Client: An arginine on a target loop, ringed by acidic binder side chains, marks this site. The target is ribulose-phosphate 3-epimerase from a Candidatus Bathyarchaeota archaeon: MPPKKEILPAIIAQNQEELDQMLKRVPFADNVMLDLMDGKFVGSTSLDFPMNLPRYNRYQLHIMAINPLERVKKLPSQIDTVIIHAKTLENIDEAIKQVKRSGFCFFIALNPETPVSIVEPYLDVLDGVLIMTVKPGQYGAKFLPEQLKKVKHIRSRSQEINIEVDGGMSDNTIEQAINAGANMIASGSFIMKSKNPETSYNKLKSYF

The starting binder is a nanobody: EVQLVESGGGLVQAGGSLRLSCVASGITDDLYNMAWYRQPPGNERDWVATIIGDHTRYADSVKGRFTVSRDNAKNTLYLQMNSLEPEDTATYYCWDRERDIWGQGTLVTVSS

Predicted complex (target, then binder):
């Protein structure tokens, strides 16, 4: 079965009120990425507070934080998918076991400097891989199209795994990511700062 | 007080089928975000299946054989288990993930 094709609005927020407001802007999305940033793994902060999540069908929690497995123990039960950067893990095999035993879908995220070889041994057991196409947490981050070589590599090895791209995703960049083999596209400002988020969402979705 | 009670466990031959039920009492809304876990004898509790809204997900070991569903009118979660194998022998638990409440479990024994 080919993996489901999805556009995920990506959310950053400093408090519960901002989170609630942003979620109200995207009721049409089946799946939403929540960007958690601790100010230590990356220089910015986001969603680093106890979240009260209203009902959506699915939430992805993108953990950009040190010691991420301790956070998995305390996650809101509404989280369906946990995404952890390989760079923050000492033992990927043990992380897979721990997170999946807890009933979450598990994605490993690759920073631009992280080689795709890190996840190759795990493509049969991971639910997905997130490819960062910008440096995470960097102000004014530049889209890094060379990172799409990682997407092509993973897709050539598995037709069924989820491959998600995050960073610089807009109508100008999404076609490259899809052509490389990504089936999930996270997009922040192009959707969330749009005058009409649903129009922007549907425009991205039309490239599938 | 919200309580979950599992039932439907028992002894079954390999290749057989069972349907487990998890009845919730004391709730005022629905069973939106629920899961099934199982604990084989002498082992840790393992995830089996999750249902959130209309979205379902299954552990690799049960995919294609087990089906999770719910009936909100009856406040009941179901696990349909087909093509049972001896490795499926375990105590099965339901978990209300929104309320963080577990049932007491129901034993399933699959004989060869």
């Amino acid at each position: 079965m080919p993996p489901k094709k999805e556009i995920l609005p990506a959310i950053i927020a400093q408090n519960q009120e901002e989170l609630d407001q942003m979620l109200k802007r995207v009721p049409f999305a089946d799946n939403v990425m929540l960007d958690l940033m601790d100010g230590k793994f990356v220089g910015s902060t986001s969603l680093d507070f106890p979240m009260n999540l209203p009902r959506y069908n699915r939430y992805q929690l993108h953990i950009m934080a040190i010691n991420p497995l301790e956070r998995v123990k305390k996650l809101p039960s509404q989280i369906d998918t946990v995404i952890i950067h390989a760079k923050t893990l000492e033992n990927i095999d043990e992380a897979i076991k721990q997170v999946k035993r807890s009933g979450f879908c598990f994605f490993i995220a690759l920073n631009p400097e992280t080689p795709v070889s890190i996840v190759e041994p795990y493509l049969d057991v991971l639910d997905g891989v997130l490819i960062m196409t910008v440096k995470p947490g960097q102000y004014g981050a530049k889209f890094l199209p060379e990172q799409l070589k990682k997407v092509k590599h993973i897709r050539s090895r598995s037709q069924e795994i989820n491959i998600e791209v995050d960073g610089g995703m807009s109508d100008n960049t999404i076609e490259q990511a899809i052509n490389a083999g990504a089936n999930m596209i996270a997009s922040g400002s192009f959707i969330m700062k749009s005058k009409n988020p649903e129009t922007s969402y549907n425009k991205l979705k039309s490239y599938f | 007080e919200v309580q979950l009670v599992e039932s439907g466990g028992g002894l079954v031959q390999a290749g057989g089928s069972l349907r487990l039920s998890c009845v919730a009492s004391g709730i005022t809304d629905d069973l939106y975000n629920m899961a099934w876990y199982r604990q084989p004898p002498g082992n840790e509790r393992d995830w089996v299946a999750t249902i959130i809204g209309d979205h379902t997900r299954y552990a690799d070991s049960v995919k294609g054989r087990f089906t999770v569903s719910r009936d909100n009118a009856k406040n009941t979660l179901y696990l349909q288990m087909n093509s049972l194998e001896p490795e499926d022998t375990a105590t099965y638990y339901c978990w209300d993930r929104e309320r963080d409440i577990w049932g007491q479990g129901t034993l399933v024994t699959v004989s060869s």

How do they meet?

Consultant: Every structure and binding outcome here is a computed prediction, with nothing measured. Numbering is sequential along each chain, not by antibody convention. That arginine is target R55, which meets CDR1 and CDR3. CDR2 lies against target R58, D80 and G103 to C105, while the framework reaches target R101 to G103.

Client: The first candidate is D29->E + E98->Y. Both original binder residues form salt bridges with target R55.

Consultant: It scores below the start, and no reliable pose emerges. Removing a negative charge near R55 may hurt, but so might lengthening the other acid.

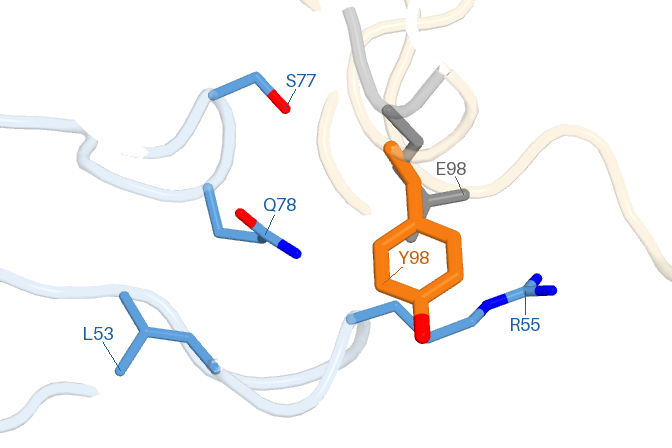
E98->Y beside target R55, S77 and Q78, with the old side chain gray, the new one orange and target residues blue. These views use one predicted model apiece and draw its polar contacts as dashes; some don't hold up in repeat predictions, and the text doesn't count them.

Client: What about D30->G + R97->F? Binder D30 pairs with target R55, while R97 in CDR3 rests on target S77 and hydrogen bonds to its backbone.

Consultant: This is a predicted loss, with the binder's placement uncertain. Each mutation removes a side chain that made a polar contact, so either could be responsible.

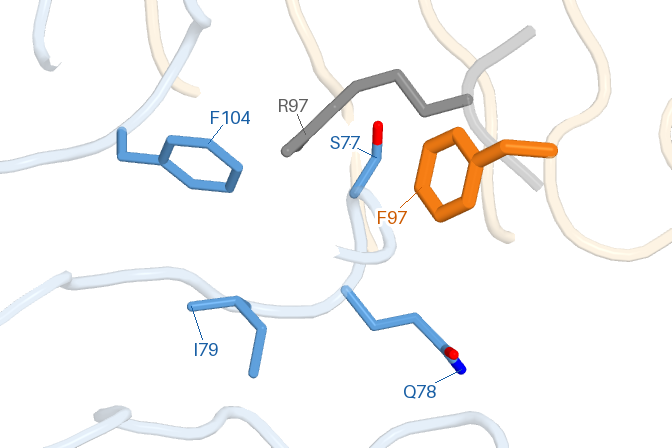
R97->F near target S77, Q78, I79 and F104.

Client: And Y32->L? This CDR1 tyrosine lies against target R55 and Y56 and hydrogen bonds to the Y56 backbone.

Consultant: It is predicted to strengthen binding and becomes the running best. Leucine gives up that bond but keeps the packing, and binder D30 gains a backbone hydrogen bond to R55. A side chain without the bulky ring may let CDR1 settle better against the target loop.

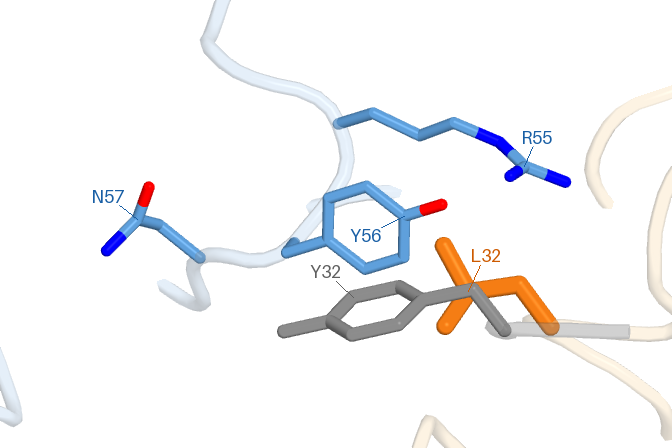
Y32->L beside target R55, Y56 and N57.

Client: Next is I52->L + E98->S. In CDR2, I52 only grazes target D80; binder E98 leans on target R55 and pairs with its charge.

Consultant: It ranks far lower, without a dependable pose. Serine cannot replace the salt bridge, a plausible cause, though the altered branching at 52 could also matter.

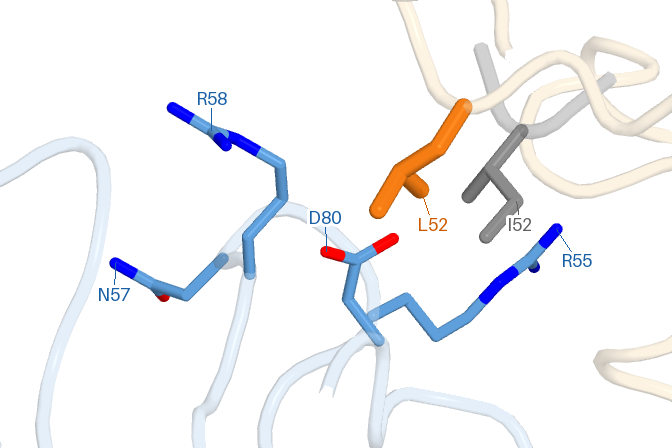
I52->L with target R55, N57, R58 and D80.

Client: How does N33->R + E98->D fare? Binder N33 hydrogen bonds to the target S77 backbone, and E98 holds target R55.

Consultant: It scores below the running best. R33 bonds to the backbone of target R55 and N57 and touches Q78. D98 keeps the salt bridge and bonds to target S77, while binder W47 gains a backbone bond with target R101. These contacts look useful and do not explain the loss.

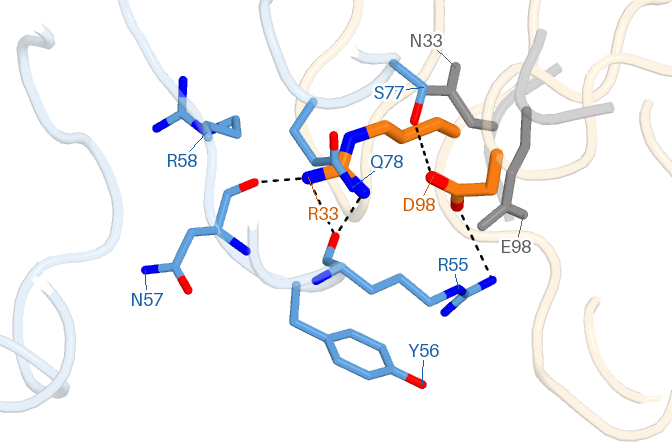
N33->R + E98->D among target R55, N57, S77 and Q78.

Client: Take L32->D, replacing the leucine that sits against target R55 and Y56.

Consultant: That is a large predicted loss, and the pose is unresolved. An acid near arginine sounds attractive, but aspartate is short and costly to strip of water. This position probably needs a carbon surface to pack with.

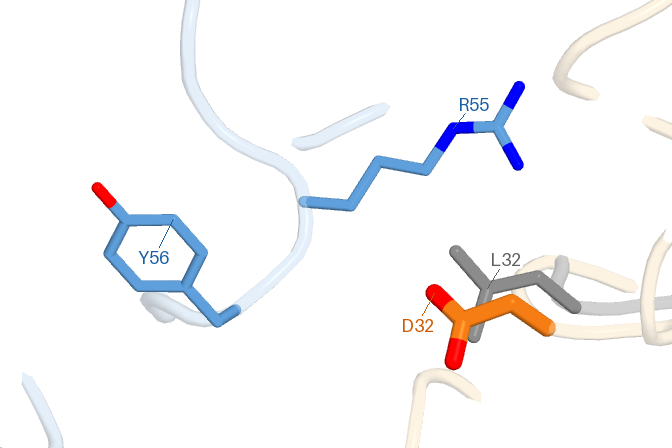
L32->D beside target R55 and Y56.

Client: What of N33->D + R97->Y? Binder N33 bonds to the target S77 backbone, and R97 now just brushes target S77, I79 and F104.

Consultant: The pair is predicted to weaken binding greatly, leaving no trustworthy placement. Unlike asparagine, a charged aspartate side chain cannot donate a hydrogen bond, which may matter, but the tyrosine's effect cannot be separated.

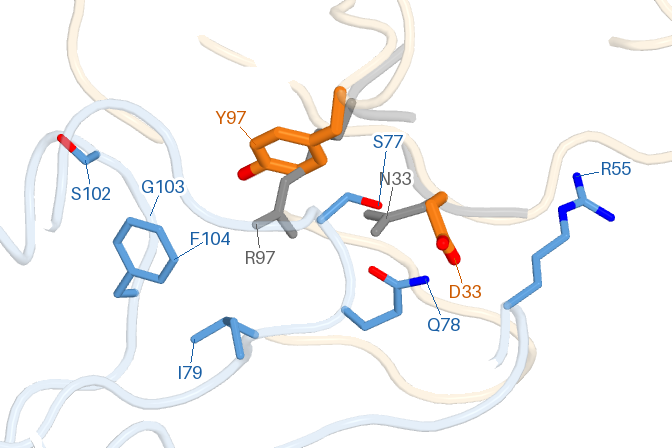
N33->D + R97->Y laid onto the earlier design's pose, near target S77, I79 and F104.

Client: Then L32->Y + H55->G. Binder L32 contacts target R55 and Y56, and binder H55 rests against target R58.

Consultant: It ranks lower. Tyrosine packs only against R55, glycine makes no lasting contact, and binder D30 loses its backbone bond to R55. New contacts from binder W47 to target R101 and binder R97 to target S77 apparently do not compensate. That fits the earlier preference for leucine, though losing the histidine may contribute.

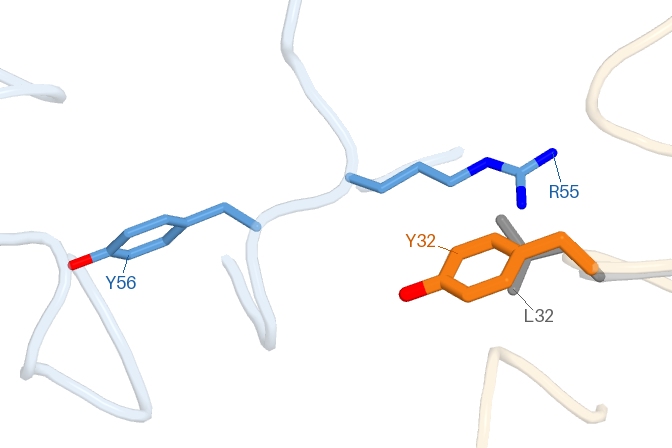
L32->Y with target R55 and Y56.

Client: And L32->R alone, at that same contact with target R55 and Y56?

Consultant: It scores about level, so leucine stays. Arginine packs against both residues and hydrogen bonds to their backbone. Its long carbon stem probably stands in for leucine, which aspartate could not do.

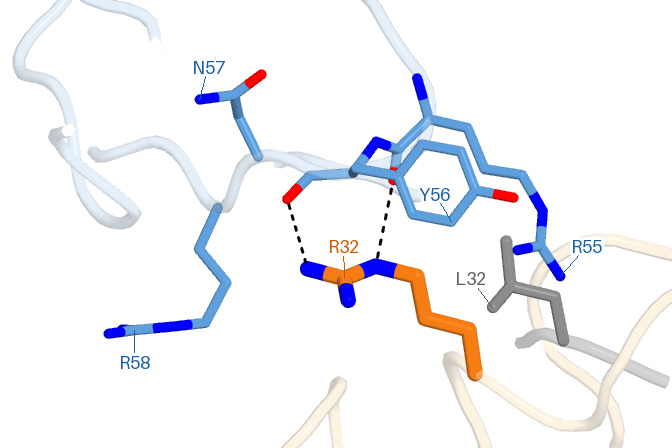
L32->R beside target R55, Y56, N57 and R58.

Client: Consider D30->N + R99->D. Binder D30 has a salt bridge and a backbone bond to target R55, while R99 in CDR3 puts a like charge near it.

Consultant: The predicted loss is large, and no clear pose forms. Reversing a repulsive charge looks sensible, but neutralizing D30 may cost more, or R99 may have a role of its own.

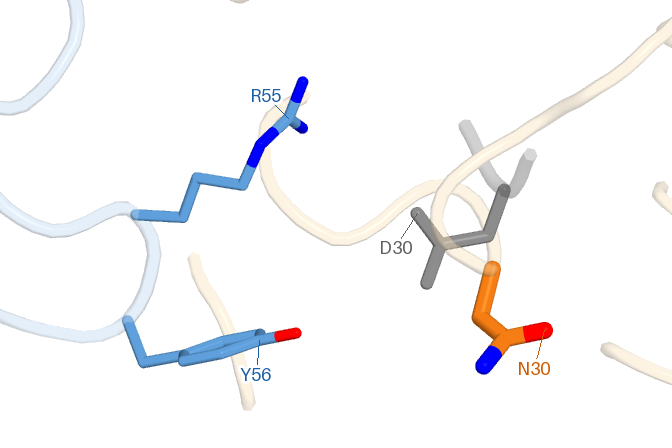
D30->N near target R55 and Y56.

Client: What does R99->Y do by itself, replacing that positive charge near target R55?

Consultant: It scores far below the running best, with no settled pose. The contacts do not explain why. Perhaps R99 supports the shape of CDR3, or tyrosine simply fits poorly.

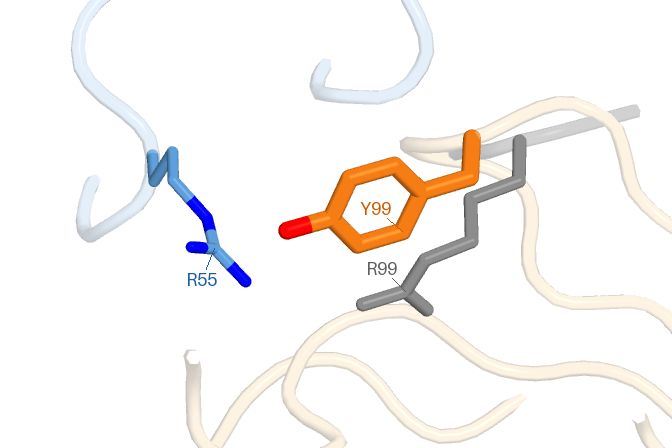
R99->Y beside target R55.

Client: Next, D30->M + L32->K. Binder D30 pairs with target R55, and L32 lies against R55 and Y56.

Consultant: This ranks far lower and cannot be placed reliably. Removing an acid while adding a base may make CDR1 too positive for R55. Since arginine is tolerated at 32, positive charge there is unlikely to be the whole cause.

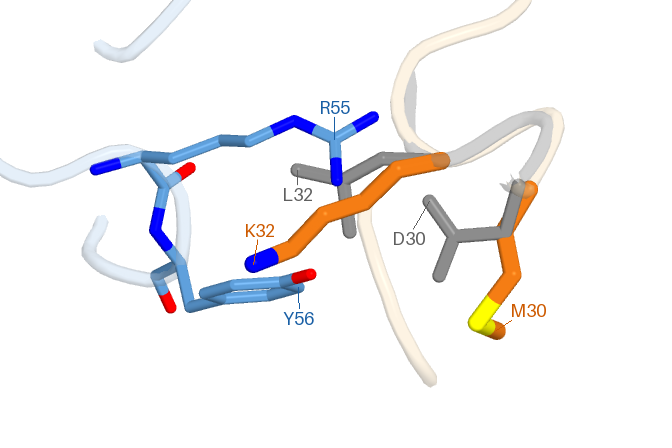
D30->M + L32->K laid onto the earlier design's pose, beside target R55 and Y56.

Client: How about D29->S + R57->H? Binder D29 now scarcely reaches target R55. Binder R57 forms a salt bridge with target D80, touches C105 and bonds to the G103 backbone.

Consultant: It is a predicted gain, and both mutations enter the running best. S29 hydrogen bonds to R55, and H57 keeps the G103 and C105 contacts without the salt bridge. Binder N33 also gains packing and a hydrogen bond with target S77. The D80 pairing seems dispensable, though neither mutation can take sole credit.

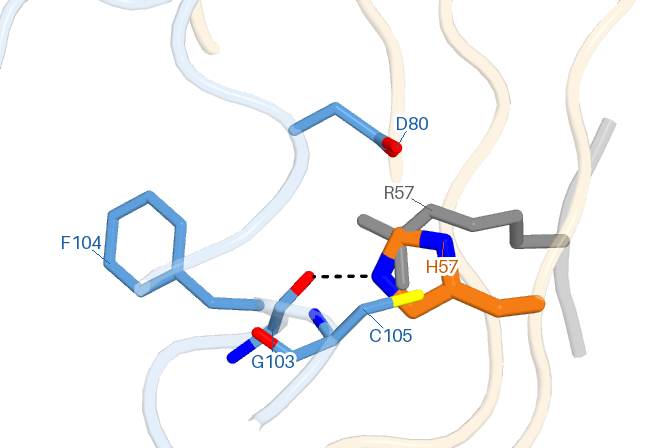
R57->H among target D80, G103, F104 and C105.

Client: Then S29->W + R97->I? Binder S29 bonds to target R55, and R97 to the target S77 backbone.

Consultant: Binding is predicted to weaken sharply, and the pose becomes uncertain. Isoleucine has no side-chain donor for the target backbone, and tryptophan may be too bulky beside R55. Either could account for it.

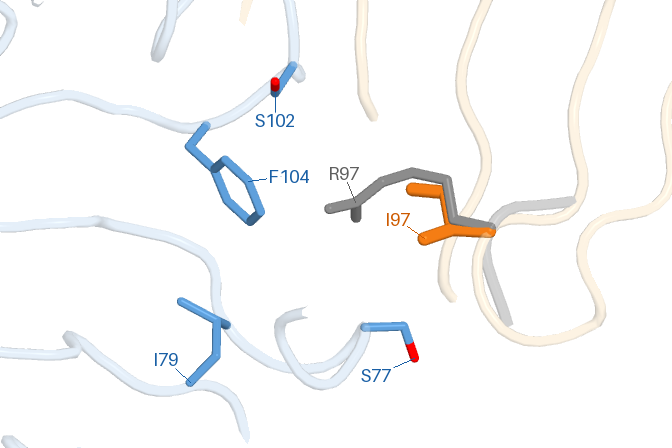
R97->I laid onto the earlier design's pose, near target S77, I79, S102 and F104.

Client: What about S29->D + G53->Y? Binder S29 has that bond to target R55, while G53 in CDR2 has no consistent target contact.

Consultant: This candidate ranks higher and becomes the running best. D29 packs against R55 and forms a salt bridge, and Y53 lies on target Y56 and N57. Binder D30 gains a bond to Y56 and binder I52 reaches target Q78, although R97 loses its S77 bond. The ring plausibly covers surface that glycine left unused, but the restored acid may share the credit.

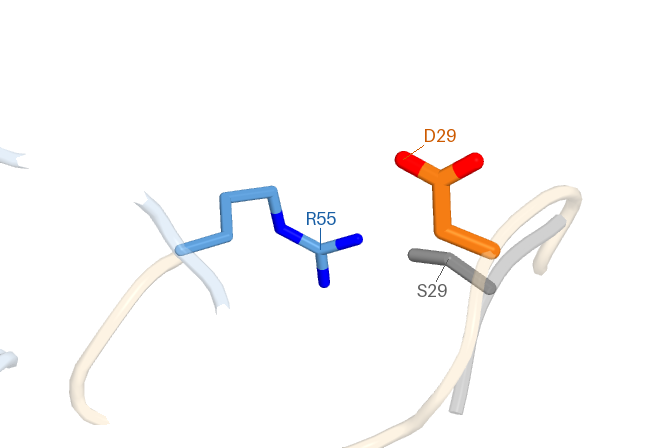
S29->D beside target R55.

Client: And D29->K + L32->F? Binder D29 pairs with target R55, and L32 packs against R55 and Y56.

Consultant: It scores far below the running best. Lysine finds no stable partner, and phenylalanine touches only R55. Binder D30 loses its bond to Y56, and binder N33 its hold on target S77. Charge repulsion and an awkward ring are both plausible causes.

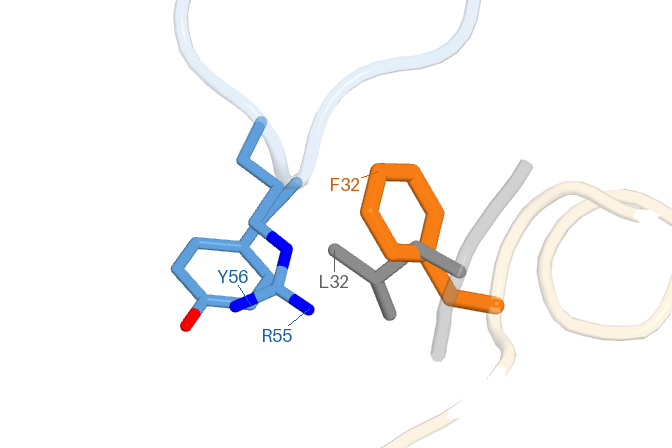
L32->F with target R55 and Y56.

Client: What of D29->K + R97->F? Binder D29 has its salt bridge to target R55, and R97 now bonds to the target I79 backbone.

Consultant: A large predicted loss follows, with no credible pose. Lysine may repel R55, and the phenylalanine ring cannot make that hydrogen bond, but neither mutation appears alone.

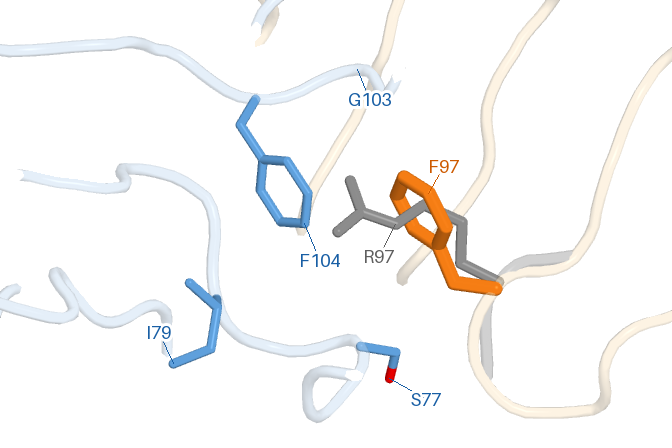
R97->F laid onto the earlier design's pose, near target S77, I79, G103 and F104.

Client: Which design ranks highest overall?

Consultant: The one carrying Y32->L + G53->Y + R57->H, with position 29 back at its original aspartate. It ranks far above the start, and its interface is predicted with confidence. Its sequence is: EVQLVESGGGLVQAGGSLRLSCVASGITDDLLNMAWYRQPPGNERDWVATIIYDHTHYADSVKGRFTVSRDNAKNTLYLQMNSLEPEDTATYYCWDRERDIWGQGTLVTVSS

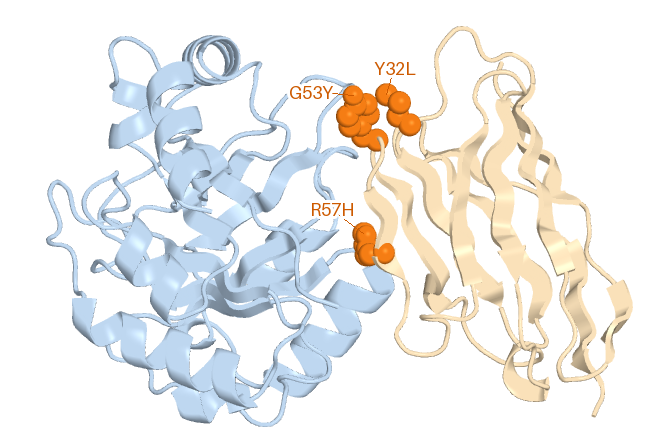
The whole final complex, with the target pale blue, the binder pale orange and side chains that differ from the start as orange spheres.

Client: So what does this target want from a binder?

Consultant: The predictions favor acids at binder positions 29, 30 and 98, around target R55 and Y56, although serine at 29 also appears in a predicted gain. Position 32 suits a nonaromatic side chain long enough to pack, with leucine and arginine about equal. In CDR2, they favor tyrosine at 53 against target Y56 and N57, and histidine at 57 against target G103 to C105, though each arrives with a partner mutation.

They also favor keeping the hydrogen bond donors N33 and R97 facing target S77 and I79, and binder I52 and H55 against target R58. Binder Y37, E44, W47, T50 and D60 engage target K100 to G103, but no candidate varies them.

The clearest things to avoid are aspartate at 32 and tyrosine at 99, even though the original R99 looks repulsive. Paired mutations also argue against lysine at 29, stripping the acids at 30 or 98, and hydrophobic or aromatic replacements at 97.